Editing a nanobody against a GntR family regulator

The starting design is a 118-residue nanobody that sits across helices and loops of its target, a GntR family transcriptional regulator from Eubacteriales.

Target sequence: MAFEEGVSIYLQVARMVEDDILAGRLGAEDPVPSTNAFARHFNINPATVAKGFALLVDEGIIYKRRGLGMFVTPQGREIVRGKRRRTFFETRIPALCAEARALGVEPAQFAAAVRNCMEQNGGEKI

Starting nanobody: QVKLEESGGGLVQAGGSLRLSCAASGRTDSIFAMGWFRQTPGKERELVAAIFIESGTTHYADSVKGRFTISRDNAKSTVYLQMNSLKPEDTAVYYCAARELFSSPEYWGPGTQVTVSS

Co-folded model of the target and the binder:
Amino acid sequence: MAFEEGVSIYLQVARMVEDDILAGRLGAEDPVPSTNAFARHFNINPATVAKGFALLVDEGIIYKRRGLGMFVTPQGREIVRGKRRRTFFETRIPALCAEARALGVEPAQFAAAVRNCMEQNGGEKI
Amino acid sequence: QVKLEESGGGLVQAGGSLRLSCAASGRTDSIFAMGWFRQTPGKERELVAAIFIESGTTHYADSVKGRFTISRDNAKSTVYLQMNSLKPEDTAVYYCAARELFSSPEYWGPGTQVTVSS
């Protein structure tokens, strides 16, 4: 497992936890992996993991139970979902459209490709 | 890689009890959560119970809450499902599953049949 270049490691740590929450692999009141377990699994500095977790705490996505570790808040999934939706529509979509225009992709062709792609997806996990 | 083996399934009368075991072998220190799913013919697998290995936190499907208990023996890398007050609708193939941290591969056992007769 490799972290993406050009993005701070602690931001990627936070994103990985958010991904599990969005996917439903971590639900409300579920334990988040400990800082040490996370750091050991990915061979990164525990302080970097703690910094990523602190962002999630500040945003109300996870919380600390004294002596027991970190847990997902009841509202954590909706907070993550709202944040990720805003970024998706405000940043990701415009950037993708700009690239499509630069490549000469016709709007109807682009829309059809997106529709087809979305109709092909599905699945669930524990 | 992780390998899972279930045991303890079988035929039991309604109201009876069974205890399922799932032994994990291989690289077991990477397991974050283990649990039990069940499947009846023509239906999707459903979660029955799960346990988070580090914290011991447990979850249960509403249909089994109060009747089933999931537990662990970390020294043996084994998870148990104690099934009490069994009903005919509990009849299914029961699968042990394990998950590593974050988008990591999931592991499944071959399954064990539980049949509850009236």

Every structure and binding outcome here is computed rather than measured. Numbering runs sequentially along each chain, not by an antibody scheme.

The binder's CDR3 loop sets Leu101 and Phe102 against a largely hydrophobic patch around target Pro33 and Phe38, while its Arg99 pairs with target Asp20. CDR1 and CDR2 lie along the target loop from Leu26 to Ser34, and framework Phe37 meets the target's terminal Ile126. Each step edits the best design so far, called the reference.

Step 1 combines F32I, F52I and L101A. Binder Phe32 rests on target Leu26, Val32 and Pro33, Phe52 on target Asp30 and Pro31, and Leu101 on target Pro33 and His41. Swapping in these edits is predicted to leave a far weaker binder. No reliable pose emerges. Shrinking these side chains together probably removes too much packing, and the reference stands.

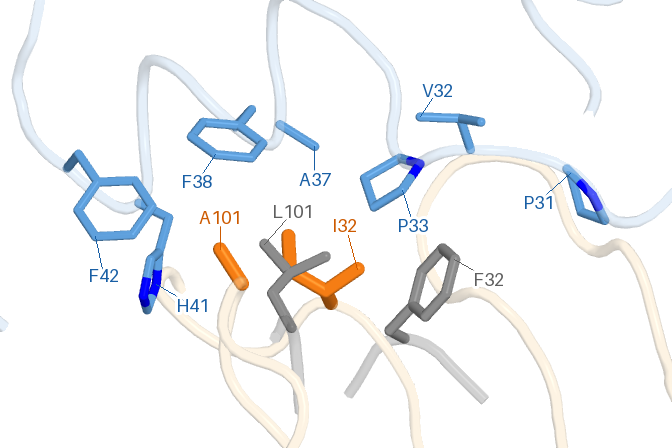
L101A and F32I near target Val32, Pro33 and His41, with old side chains gray, new ones orange and target residues blue. The close-ups each come from a single predicted structure, whose polar contacts are dashed; some don't hold up in repeat predictions, and the text doesn't count them.

Step 2 pairs L101M with F102L. Leu101 touches target Pro33 and His41, while Phe102 covers target Met16, Val17, Asp20, Pro33, Phe38 and Phe42. Think of the pair as a large upgrade to predicted binding, and both are carried forward. Met101 adds target Ala37, Phe38 and Phe42, while Leu102 trades target Met16 and Phe42 for Leu26. Binder Glu54 loses its hydrogen bond to the target's Ser34 backbone. Long, flexible methionine may fit the aromatic patch better, though neither edit is tested alone.

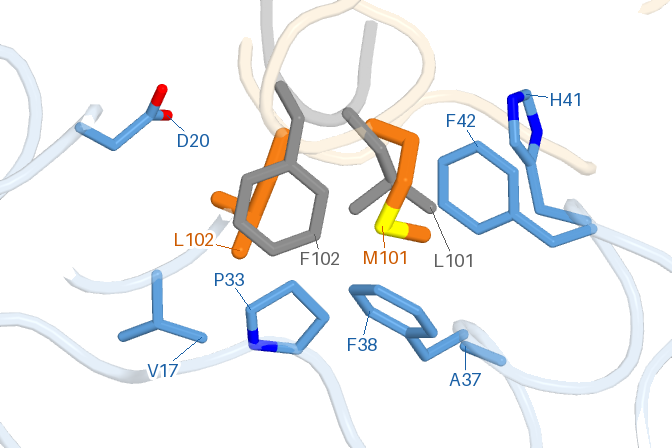
F102L and L101M beside target Pro33, Phe38, His41 and Phe42.

Step 3 tries S55K and S104N, replacing serines that graze target Pro31 and His41, respectively. Judged against the reference, they confer diminished predicted binding and are dropped. Lys55 lies against target Pro31 and hydrogen-bonds to the target's Leu68 backbone, while Asn104 brushes target Met1. However, binder Phe32 loses target Val32, and binder Leu102 loses target Leu26. The new polar contact may not repay that lost packing.

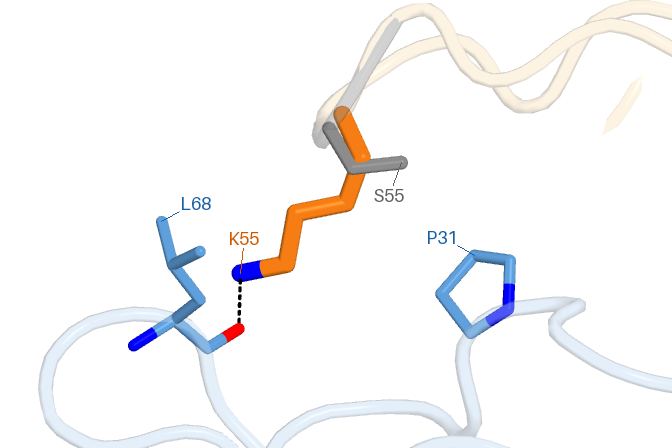
S55K with target Pro31 and Leu68.

Step 4 makes F32D and L102S. Phe32 leans on target Leu26, Val32 and Pro33, and Leu102 on target Val17, Asp20, Leu26, Pro33 and Phe38. The variant is predicted to bind far less avidly than the reference, which stays. Its placement is uncertain, but small polar side chains, which are costly to strip of water, plausibly suit these greasy surfaces poorly.

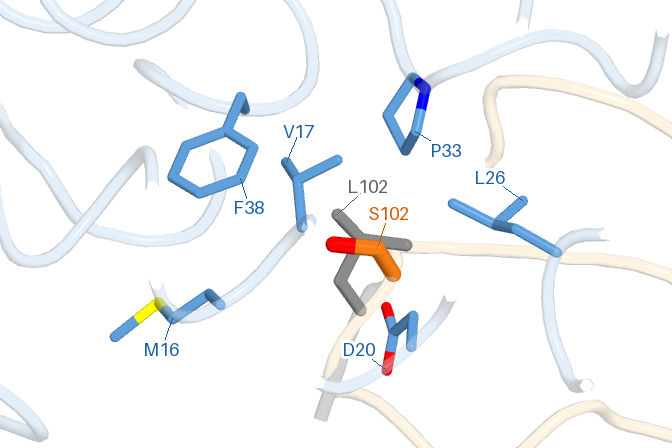
L102S among target Val17, Leu26, Pro33 and Phe38.

Step 5 introduces E54R and E106A, whose glutamates now only skim target Ser34 and Arg25, respectively. If both are applied, binding is expected to go down, so neither is kept. Neither new residue holds a steady contact, and binder Leu102 loses target Phe38. Removing negative charge near target Arg25 may contribute, but such faint contacts explain little.

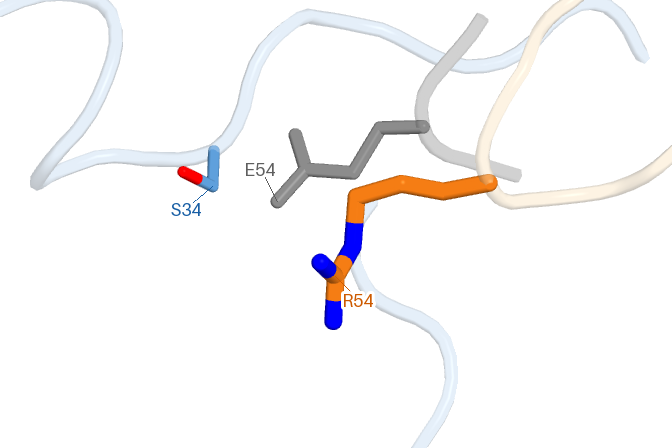
E54R beside target Ser34.

Step 6 combines H59N, R99I and E106P. His59 grazes target Asp30, and Glu106 grazes target Arg25. Arg99 forms a salt bridge with target Asp20 and lies against the target's like-charged Arg25. Swapping in all three leaves a far weaker binder in the prediction, with no dependable pose, and they are discarded. The lost salt bridge is one suspect, and proline's restriction of the CDR3 backbone is another.

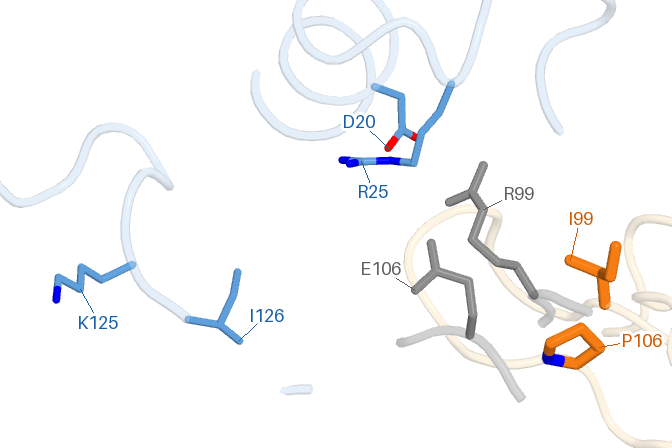
R99I and E106P near target Asp20, Arg25 and Ile126.

Step 7 pairs A33K with L102F. Ala33 has no steady partner, while Leu102 sits in the patch around target Val17 and Phe38. Think of these edits as an upgrade to modelled binding, and both join the reference. Lys33 brushes target Arg25, Phe102 regains target Met16 and Phe42, and binder Glu54 recovers its bond to the target's Ser34 backbone. Fuller packing and that bond may explain the gain, which hints that methionine drove step 2.

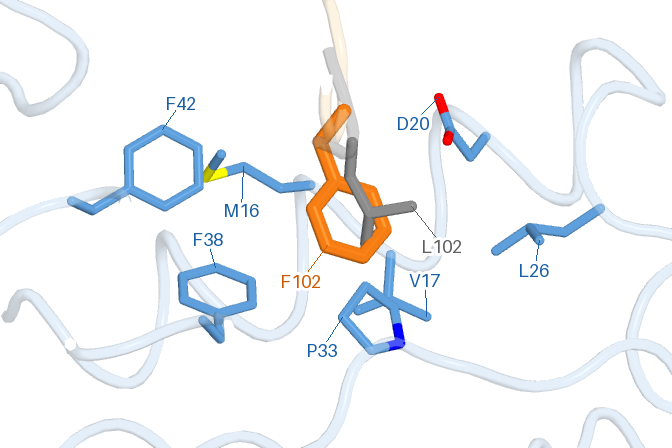
L102F among target Met16, Val17, Phe38 and Phe42.

Step 8 makes I53L, T57S and F102V. Ile53 has no stable contact, Thr57 rests on target Pro31, and Phe102 fills the hydrophobic patch. Judged against the reference, the trio confers improved predicted binding and is kept. Leu53 remains unengaged, Ser57 keeps target Pro31, and Val102 retains target Met16, Asp20, Pro33 and Phe38. Binder Ser103 now nestles against target Met16 and hydrogen-bonds to its backbone, while binder Lys33 bonds to the backbone of target Arg25. The smaller valine may let its neighbor settle closer, although its share is not isolated.

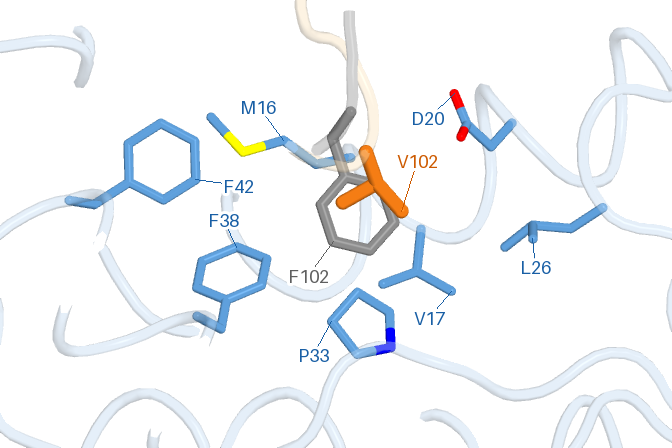
F102V among target Met16, Asp20, Pro33 and Phe38.

Step 9 tries V102F, S103T and S104D. Val102 occupies the patch, Ser103 hydrogen-bonds with target Met16 and Asp20, and Ser104 grazes target His41. The variant is expected to bind less avidly than the reference and is set aside. Phe102 adds target Val17 and Phe42, but Thr103 and Asp104 hold nothing steadily, and binder Glu100 loses target His41. Extra packing apparently fails to replace the serine's bonds.

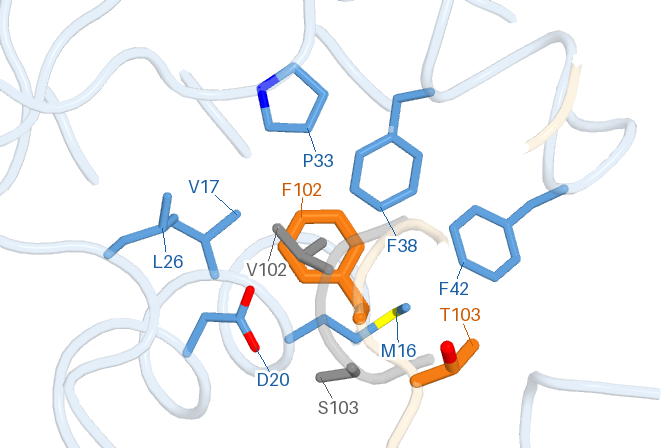
V102F and S103T near target Met16, Asp20 and Phe42.

Step 10 introduces G35E and E54L. Gly35 lightly touches target Ile126, and Glu54 hydrogen-bonds to the side chain and backbone of target Ser34. If these edits are applied, predicted binding falls sharply, so the reference holds. Glu35 finds no steady partner, and Leu54, whose side chain cannot hydrogen-bond, merely brushes target Ala37. Binder Lys33 and Phe37 lose target Ile126, and binder Ser55 loses target Pro31. Both the missing bonds and crowding of the target's tail could matter.

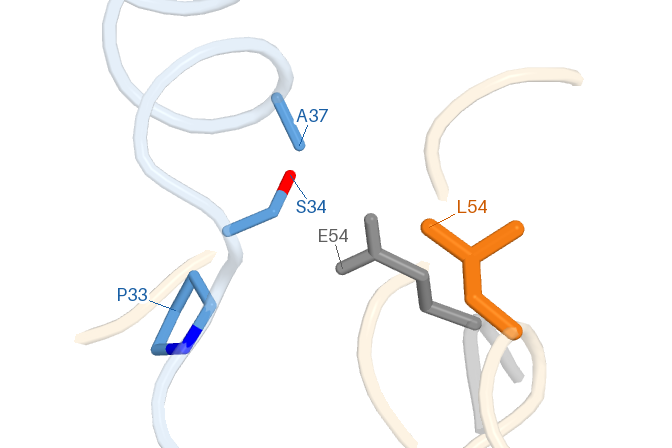
E54L beside target Pro33, Ser34 and Ala37.

Step 11 applies just V102F and S103T, where valine and serine both meet target Met16 and Asp20. Swapping them in is predicted to leave a weaker binder, and neither stays. Phe102 again spreads across the patch, but Thr103 only skims target His41, and binder Lys33 loses its bond to target Arg25. Evidently this pair can set the design back without S104D.

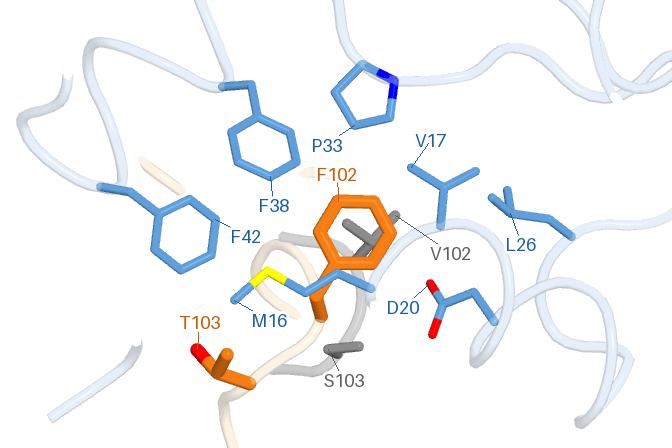
V102F and S103T with target Met16, Val17, Asp20 and Phe38.

Step 12 pairs S103T with S104D, replacing the serine bonded to target Met16 and Asp20 and the one near target His41. Think of this as a downgrade to computed binding, leaving the reference unchanged. Thr103 touches target Met16 and Phe42 without those bonds, and Asp104 grazes target Arg25. S103T is common to steps 9, 11 and 12, suggesting that its extra methyl group disturbs the bonding geometry, though it is never tested alone.

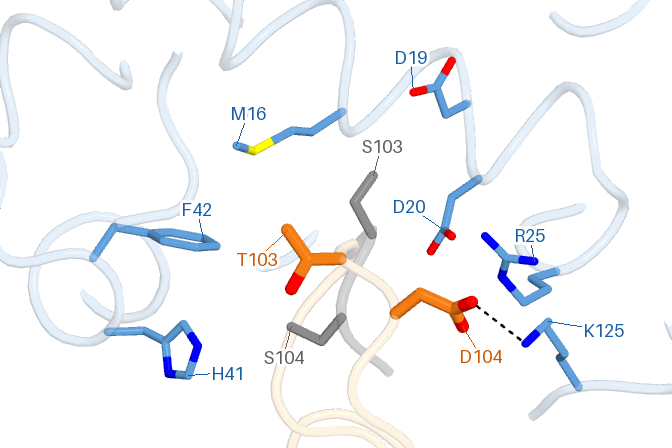
S103T and S104D near target Met16, Asp20, Arg25 and His41.

Step 13 makes M101I and S103W. Met101 lies against target Pro33, Phe38, His41 and Phe42, while Ser103 holds target Met16 and Asp20. Judged against the reference, the pair confers greatly diminished predicted binding and is dropped. Ile101 exchanges target Phe42 for Ala37, Trp103 bonds to target Asp19 instead, and binder Val102 shifts from target Pro33 to Phe42. A bulky ring and a branched side chain probably reseat the loop less favorably.

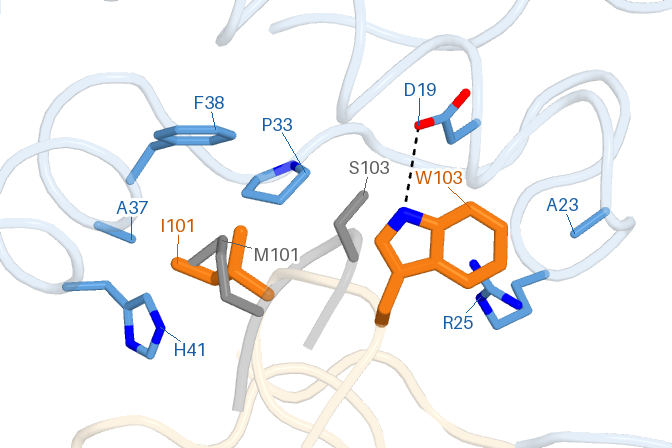
M101I and S103W near target Asp19, Pro33, Ala37 and Phe38.

Step 14 tries F32L and G35I. Phe32 rests on target Leu26 and Pro33, and Gly35 just reaches target Ile126. The variant is predicted to bind far less avidly than the reference and is not kept. Leu32 retains only target Pro33, and Ile35 has no lasting contact. Binder Lys33 loses target Ile126, and binder His59 loses target Asp30. Leucine may lack the reach, and, as in step 10, a side chain at binder position 35 may disturb its neighbors.

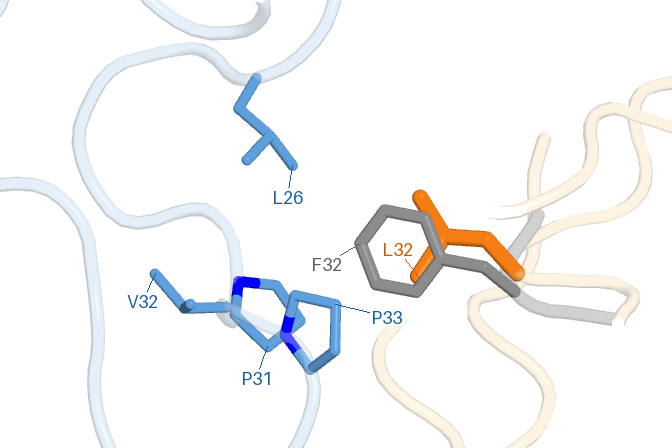
F32L beside target Leu26, Val32 and Pro33.

Step 15 combines F32P and F52E. Phe32 covers target Leu26 and Pro33, while Phe52 covers target Leu26, Asp30 and Pro31. If both are applied, binding is expected to drop steeply, so the reference remains. No trustworthy pose results. Lost aromatic packing and a negative charge near target Asp30 are plausible causes.

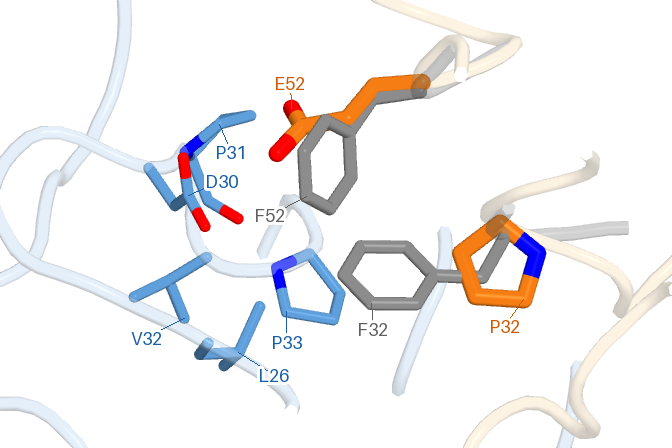
F52E and F32P, laid onto the reference's pose, near target Leu26, Asp30, Pro31 and Pro33.

The best design is the one from step 8, predicted to bind far better than the start, with a confidently modelled interface. It carries A33K, I53L, T57S, L101M and F102V.

Final nanobody: QVKLEESGGGLVQAGGSLRLSCAASGRTDSIFKMGWFRQTPGKERELVAAIFLESGSTHYADSVKGRFTISRDNAKSTVYLQMNSLKPEDTAVYYCAAREMVSSPEYWGPGTQVTVSS

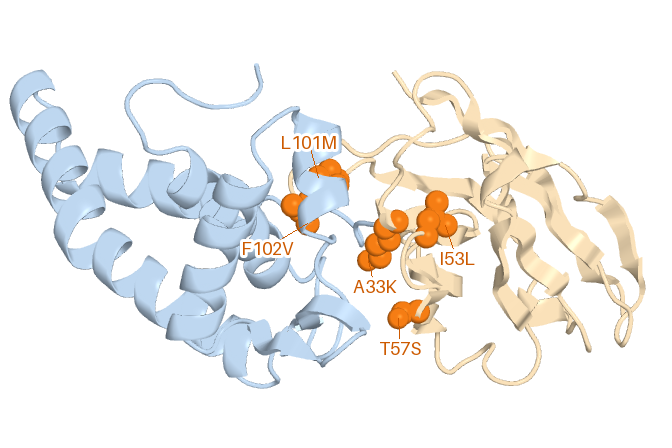
The final complex, with the target pale blue, the binder pale orange and side chains that differ from the start as orange spheres.

The predictions favor a binder that covers the patch around target Pro33 and Phe38 with flexible Met101 and a hydrophobic residue at 102. Compact valine does best there in the company of Ser103, which hydrogen-bonds with target Met16 and Asp20. They also favor aromatic binder residues at 32 and 52 against the target's proline-bearing loop, and binder Phe37 against its tail. Around this core, binder Arg99 pairs with target Asp20, Glu54 with target Ser34, His59 with target Asp30, and Lys33 with the backbone of target Arg25.

Because the edits come in groups, these preferences are inferences. On the binder, the predictions argue against smaller or charged residues at 32 and 52, a polar residue at 102, anything bulkier than glycine at 35 or serine at 103, and giving up the polar contacts at 54 and 99.